# Side-chain swaps in a minibinder for a Eubacterium cellulosolvens protein

The target is a putative transcriptional regulator from Eubacterium cellulosolvens.

Target sequence: MSFIDYLDRRPIYEQIVDYYRQLILTGALESGEALPSVRKMAADLSINPNTIQKAYLILEKTGYIYAVRGRGNFVADISKIAEDQKETYRKQLEEAASLAADMGVSKEECMQILDRVYSEKTNQRGVGK

Starting minibinder: GEEESYIELFDRMNDEDWDAFGEYQEENPELVAKYDAEFPGDYRAAMEEVARIFFRERAAAQQ

Backbone model:
């Protein structure tokens, strides 16, 4: 499992934060589910454990996970955060559709794009089994 | 007095502090190993104890 892109300009810890935020927001990791231990993830990714720990601190500080001493790190209840993020995405989609319409992209083409995107997301969820 | 929680302890650390803490861990491998053994599988708990010592020594050196 290597989602790290060493050619990316983002620091590695930020990539880890973004990766887990997305998994948590989409429900791929459910509330109460355990994250990998810091040392296991560090070993699997060949990354300094402090980089993983820094990322987990940010996730904890921003409400995405909680720690239980002696047990590890777990996905928090992020219902409010998820709702706010969905609203942000709805707004961004509306803005993009408005610009596309101004440039003459048809509704039919926009719907085909949406069909492709949703089809890709369904296939991605099913492929790792 | 009082012992800070993990969040409070690490929340104050900027990037330079994280680099310094990493260097401290490398310079004190026996201390790191001690707390890793005390808190197997819980890097957060182990390094919280190491960090308390790191900050205590750092504060004393800055007096």
């Amino acid at each position: 499992m290597s989602f790290i892109d060493y050619l990316d300009r983002r620091p590695i810890y930020e990539q880890i934060v973004d990766y887990y935020r997305q998994l948590i927001l989409t429900g791929a990791l459910e509330s109460g589910e355990a994250l990998p231990s810091v040392r296991k993830m560090a070993a699997d990714l060949s990354i300094n454990p402090n980089t993983i720990q820094k990322a987990y601190l940010i996730l904890e500080k921003t409400g995405y996970i909680y720690a239980v001493r002696g047990r590890g790190n777990f996905v928090a209840d992020i219902s409010k955060i998820a709702e706010d993020q969905k609203e942000t995405y709805r707004k961004q989609l509306e803005e993009a559709a408005s610009l596309a319409a101004d440039m003459g992209v048809s509704k039919e083409e926009c719907m085909q794009i949406l069909d492709r995107v949703y089809s890709e997301k369904t296939n991605q969820r099913g492929v790792g089994k | 007095g009082e012992e800070e929680s993990y969040i409070e302890l690490f929340d104050r650390m900027n990037d330079e502090d994280w680099d310094a803490f990493g260097e401290y861990q490398e310079e004190n491998p026996e201390l790191v190993a001690k707390y890793d053994a005390e808190f197997p599988g819980d890097y957060r708990a182990a390094m919280e104890e190491v960090a308390r010592i790191f900050f205590r020594e750092r504060a004393a050196a800055q007096q």

All structures and effects described here come from comparing computed models of the complex, not from measurements.

## The region around target Leu57 and Glu60

The first variant carries R44F. Arg44, in the binder's fourth helix, forms a salt bridge with target Glu60 and rests against target Ala67. Predicted affinity is lower, and the starting design remains the parent sequence, the one on which the next swap is made. The variant cannot be placed reliably on the target, so its contacts are unknown, but phenylalanine has no charge with which to pair with Glu60.

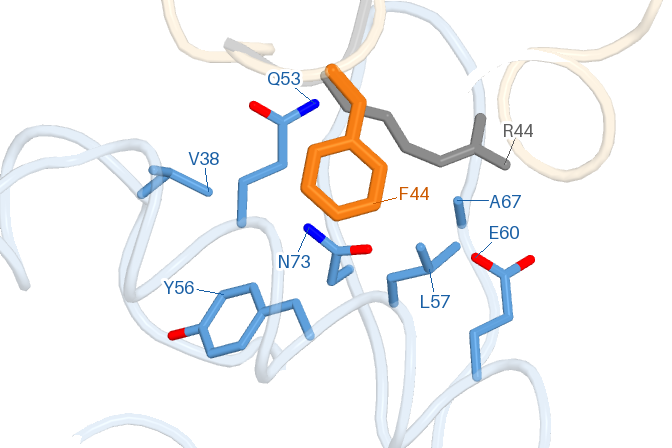
R44F near target Gln53, Leu57, Glu60 and Ala67, with the old side chain in gray, the new one in orange and the target's residues in blue. Here and below, any dashes link polar atoms that lie close in one sampled model; the description keeps to bonds found in a majority of the models.

I7L/F10Y/D15E alters the binder's first two helices, where Ile7 touches target Glu60, Phe10 lies against target Leu57, and Asp15 forms a salt bridge with target Lys54. The combination is expected to enhance affinity and becomes the parent sequence. Leu7, Tyr10 and Glu15 each keep the same partner. A better fit of similar side chains is plausible, but the contacts do not explain the gain, and no single swap can be credited.

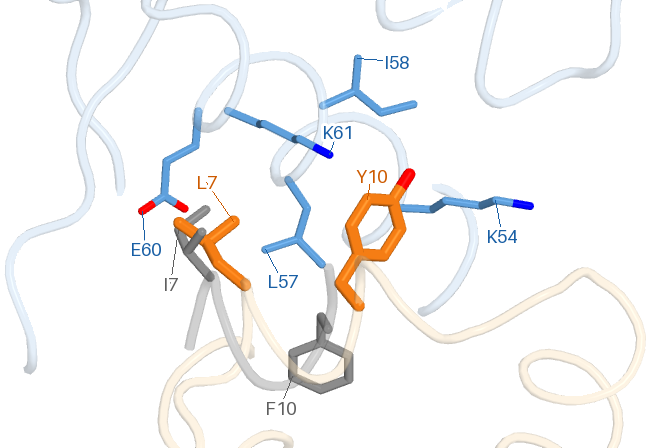
I7L and F10Y beside target Lys54, Leu57, Ile58, Glu60 and Lys61.

## The surroundings of target Asn50 and Gly70

G22Y puts an aromatic ring in the binder's second helix, where Gly22 only grazes target Asn50. This variant comes out far behind in the prediction and is dropped. Tyr22 does lie against Asn50, but binder Trp18 loses contact with target Asn50 and Lys54, and binder Asp11 no longer rests against target Lys61. The ring probably crowds a tight space and displaces existing contacts.

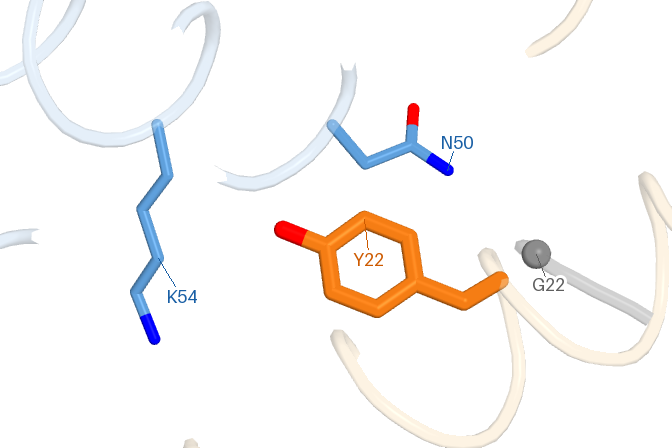
G22Y next to target Asn50 and Lys54.

D42E lengthens a binder loop residue, Asp42, that sits against target Gly70 and hydrogen-bonds to its backbone. The swap is predicted to destabilize the complex and is not kept. Glu42 still touches Gly70 but loses the hydrogen bond, while binder Glu15 gains one to target Tyr13. Because the charge is unchanged, the likely problem is that the extra methylene moves the carboxylate out of position.

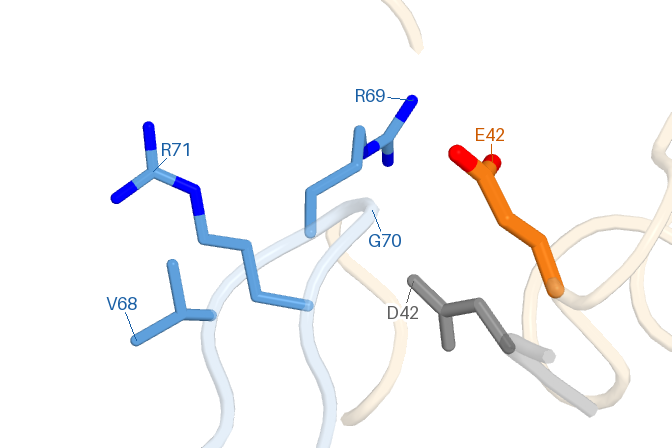
D42E alongside target Val68, Arg69, Gly70 and Arg71.

In W18I, a branched aliphatic side chain replaces binder Trp18, which spans target Asn50, Lys54 and Leu57 from the second helix. Predicted affinity is about the same, and the parent sequence stays. The binder settles differently, with Ile18 touching target Tyr13, Asn48, Asn50, Thr51 and Lys54 and making a backbone hydrogen bond to Asn48. Binder Leu7 moves from target Glu60 to Leu57, and binder Tyr10 gains a hydrogen bond to Asn50 and contact with target Gln53. The salt bridge from binder Glu15 to Lys54 is lost, as is binder Asp11's packing against target Lys61. These gains and losses appear to cancel.

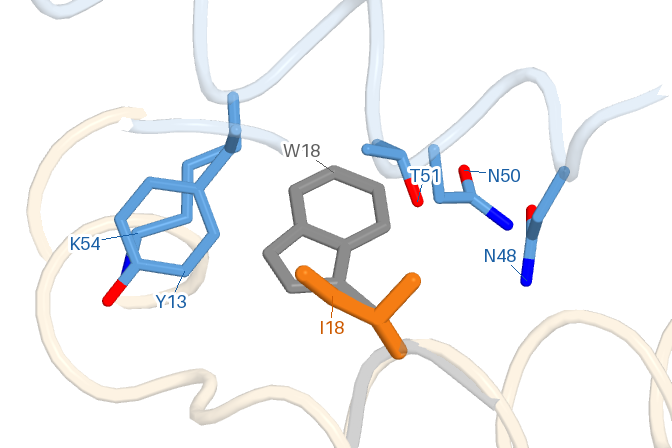
W18I among target Tyr13, Asn48, Asn50, Thr51 and Lys54, with the old binder laid onto the new pose.

## The binder's fourth helix and its neighbors

L7H/W18Y/Y43I changes three binder helices at once. Leu7 contacts target Glu60, and Trp18 covers target Asn50, Lys54 and Leu57. Tyr43, in the fourth helix, nestles among target Val38, Arg39, Pro49 and Gln53 and hydrogen-bonds to Asn50. The set is expected to reduce affinity sharply and is discarded. No dependable arrangement of the complex emerges. Losing the broad contact of Tyr43 may matter, but this variant cannot separate the swaps.

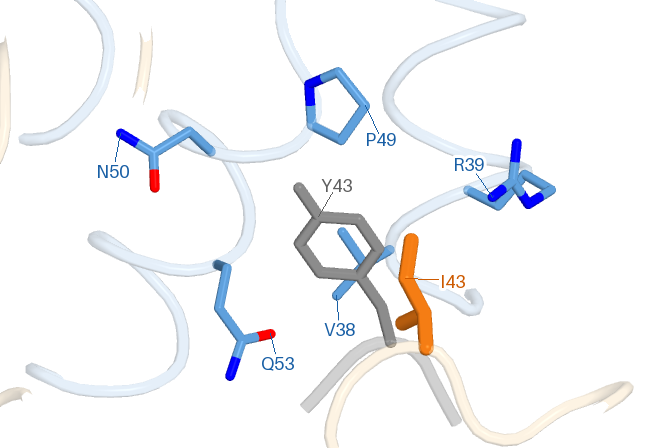
Y43I, one of the three swaps, facing target Val38, Arg39, Pro49, Asn50 and Gln53.

M47N replaces Met47, a residue of the binder's fourth helix with no lasting target contact. The variant comes out behind in the prediction and is set aside. Asn47 gains a hydrogen bond to target Asn50, so the contacts do not account for the result. Methionine may support the binder's own core, or the new bond may not repay the cost of taking a polar amide out of water.

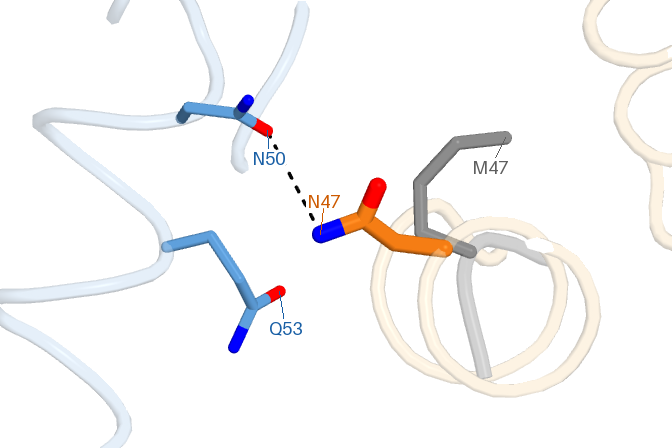
M47N near target Asn50 and Gln53.

Y6M/L7H/Y43L combines swaps in the binder's first and fourth helices. In the parent sequence, Tyr6 leans on target Leu57, Leu7 meets target Glu60, and Tyr43 occupies its site by target Val38, Arg39, Pro49 and Gln53 while bonding to Asn50. Predicted affinity is much lower, and none of the swaps is kept. The binder's placement is again uncertain. Both triple variants that remove Tyr43 also contain His7, so neither isolates the cause.

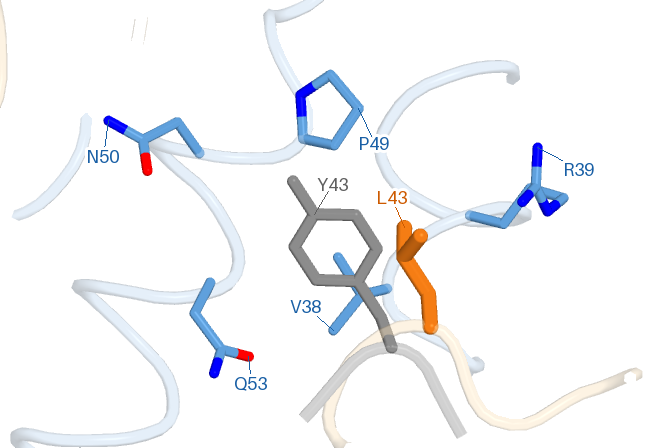
Y43L, one of the three swaps, beside target Val38, Arg39, Pro49, Asn50 and Gln53.

R44N shortens and neutralizes binder Arg44, which at this stage lies along target Gln53 and Ala67 and pairs with target Glu60. The swap is expected to reduce affinity, so arginine stays. Asn44 hydrogen-bonds to Gln53 but gives up the salt bridge and the packing. Binder Tyr6 picks up a hydrogen bond to Glu60, while binder Asp11 stops resting against target Lys61. Together with R44F, this suggests that the position benefits from a long, positive side chain.

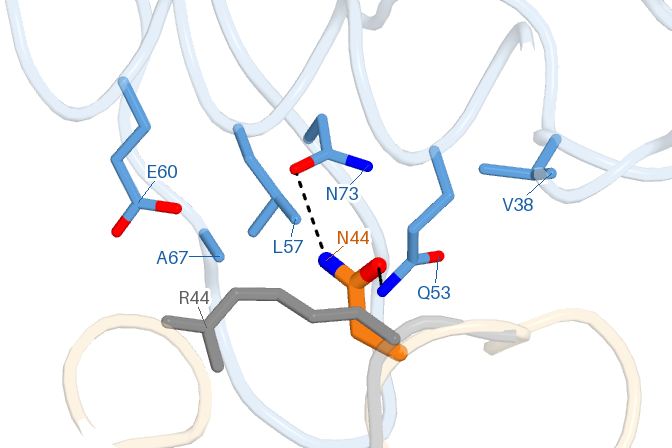
R44N with target Gln53, Leu57, Glu60 and Ala67 nearby.

Y43V changes only binder Tyr43, the ring that contacts target Val38, Arg39, Pro49 and Gln53 and hydrogen-bonds to Asn50. It is predicted to destabilize the complex severely and is rejected. The model finds no trustworthy way to dock this variant. Valine is probably too small to fill the site, and it lacks the hydroxyl. Removing Tyr43 can therefore cause a large predicted loss by itself, consistent with the variants that carry isoleucine or leucine here.

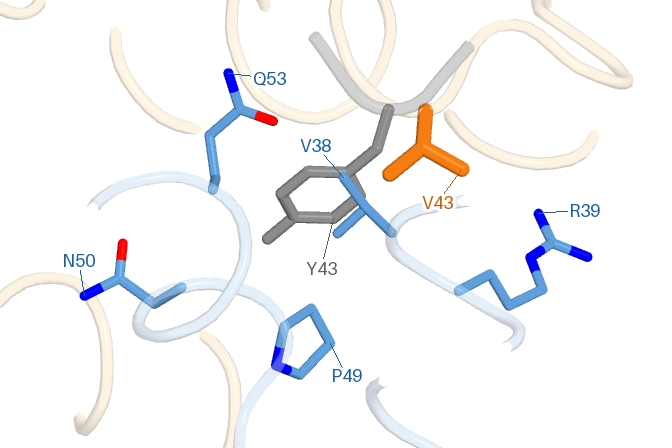
Y43V opposite target Val38, Arg39, Pro49, Asn50 and Gln53.

## Around the target's arginines and Lys54

A45R places a long, basic side chain in the binder's fourth helix, where Ala45 makes only slight contact with target Arg69. The variant falls far behind in the prediction and is not carried forward. Arg45 brings its positive charge close to that of Arg69, and repulsion is the likely cause. Elsewhere, binder Asp42 loses packing against target Gly70, as does binder Asp11 against target Lys61. Binder Tyr43 shifts its hydrogen bond to the backbone of target Asn50, and binder Glu15 gains one to target Tyr13.

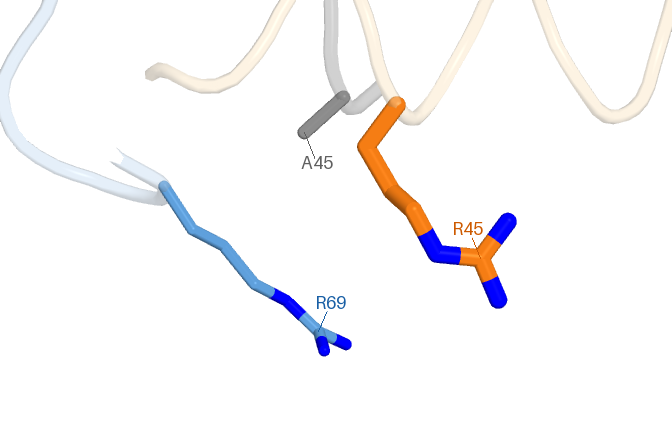
A45R next to target Arg69.

D42S puts a small, neutral side chain in place of binder Asp42, which touches target Gly70 and hydrogen-bonds to its backbone. Predicted affinity is lower, and aspartate is retained. Ser42 scarcely reaches Gly70, and binder Tyr43 loses its hydrogen bond to target Asn50, although binder Glu15 gains one to target Tyr13. Since neither serine nor glutamate preserves the bond to Gly70, aspartate seems to have the length and geometry that suit this loop.

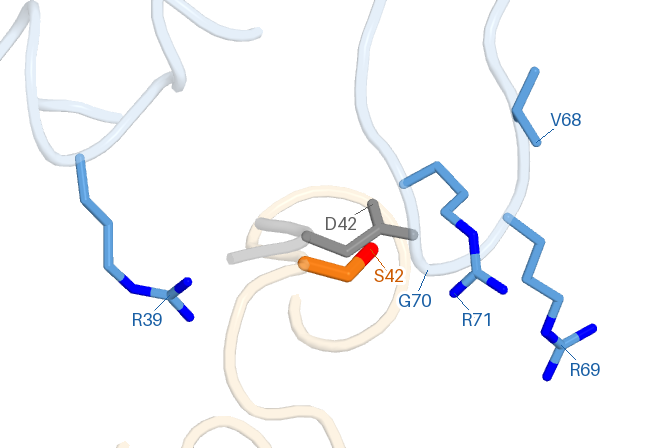
D42S near target Arg39, Arg69, Gly70 and Arg71.

D36E extends Asp36, which forms a salt bridge from the binder's third helix to target Arg39. The swap is predicted to stabilize the complex, and this variant becomes the parent sequence. Glu36 keeps the salt bridge, binder Leu7 gains contact with target Lys61, and binder Tyr43 loses its hydrogen bond to target Asn50. Glutamate may reach Arg39 more comfortably, and it generally suits a helix better than aspartate. The result also suggests that Tyr43 matters more for its packing than for that hydrogen bond.

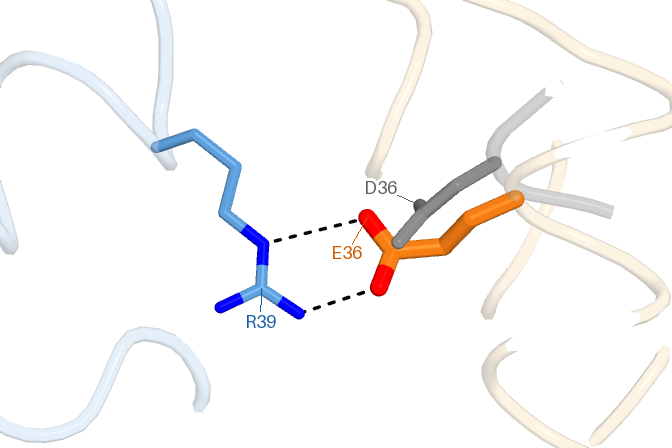
D36E beside target Arg39.

W18E introduces an acid where binder Trp18 lies across target Asn50, Lys54 and Leu57. The variant comes out behind in the prediction, so tryptophan remains. Glu18 touches Lys54 and forms a salt bridge with it, but leaves Asn50 and Leu57. Binder Tyr10 loses packing against target Ile58, and binder Asp11 against target Lys61, while binder Tyr43 regains its bond to Asn50. Given that isoleucine is tolerated here, nonpolar coverage appears to be worth more than another charge pair.

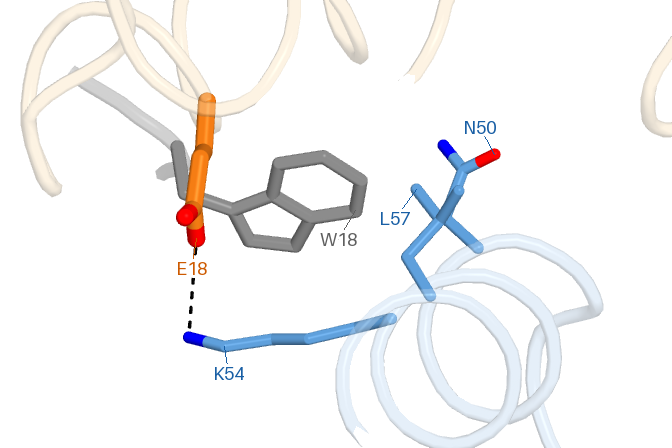
W18E facing target Asn50, Lys54 and Leu57.

A45E places a negative charge at binder Ala45, which now rests against target Arg69. Predicted affinity is essentially unchanged, and the swap is not adopted. Glu45 keeps the contact and forms a salt bridge with Arg69, but binder Glu49 loses its own bridge to that arginine. One acid seems simply to replace another. The contrast with A45R suggests that this position tolerates length but not positive charge.

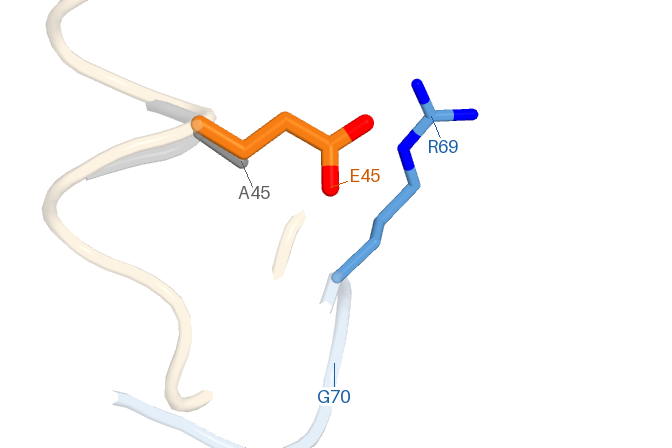
A45E near target Arg69 and Gly70.

F39V shrinks Phe39, a binder loop residue whose ring lies against target Arg69. It is expected to enhance affinity and joins the parent sequence. Val39 only brushes Arg69 and Gly70, and the salt bridge from binder Glu49 to Arg69 disappears. The contacts do not explain the gain, though a smaller side chain might let the two loops settle together more easily.

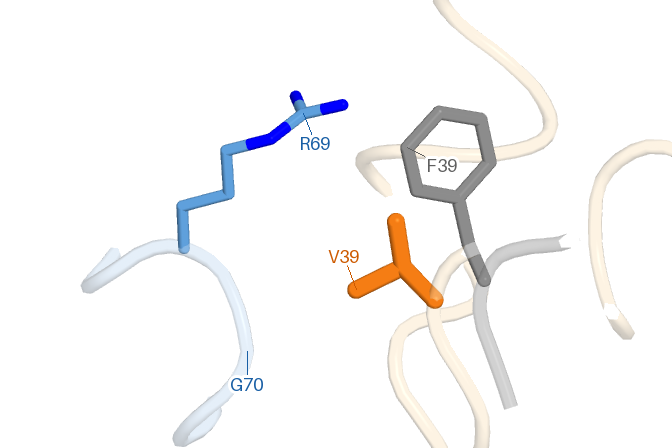
F39V beside target Arg69 and Gly70.

E49S removes the charge of Glu49, in the binder's fourth helix, which no longer holds a consistent target contact. The variant comes out level in the prediction, and the parent sequence is unchanged. Ser49 also stays clear of the target, which probably explains the lack of effect.

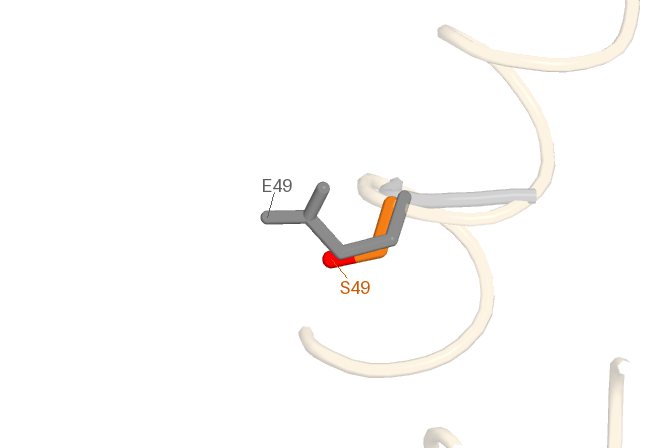
E49S, with no target residue close enough to be drawn.

## The complex as a whole

The best design carries I7L/F10Y/D15E/D36E/F39V. Its predicted affinity is much higher than that of the starting design, and its interface is modelled with confidence.

Final minibinder: GEEESYLELYDRMNEEDWDAFGEYQEENPELVAKYEAEVPGDYRAAMEEVARIFFRERAAAQQ

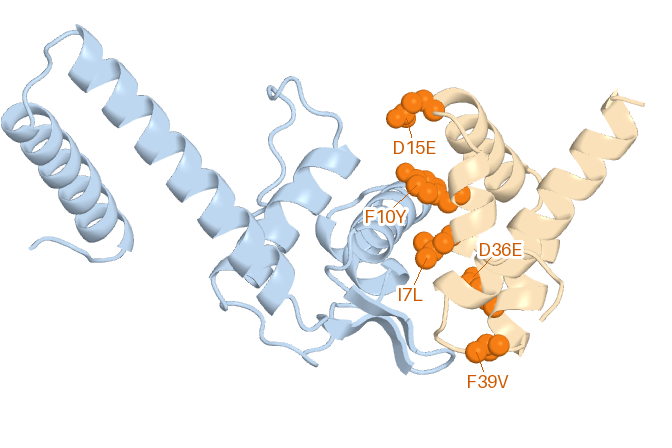
The whole final complex, with the target in pale blue, the binder in pale orange and the side chains that differ from the start as orange spheres.

The predictions favor a large aromatic side chain at binder position 43, where tyrosine fills the site formed by target Val38, Arg39, Pro49 and Gln53. Beside it, they favor Arg44 for reaching target Glu60 and Asp42 for bonding to the backbone of target Gly70. The target helix bearing Lys54, Leu57 and Ile58 is covered by binder Tyr6, Leu7, Tyr10 and Trp18, and position 18 appears to need nonpolar surface.

Around this core, the modelled interface pairs binder acids with target bases: Asp11 with Lys61, Glu15 with Lys54 and Glu36 with Arg39. Binder Gln25 and Glu26 add hydrogen bonds to target Asn50 and Asn48, respectively. Valine is preferred to phenylalanine at binder position 39, and methionine to asparagine at 47.

The predictions argue against a bulky ring at binder position 22, an aliphatic replacement for binder Tyr43, loss of the charge at binder position 44, and a positive residue at binder position 45 facing target Arg69. They also give little reason to add a hydrogen bond or salt bridge where it displaces packing or an existing pair.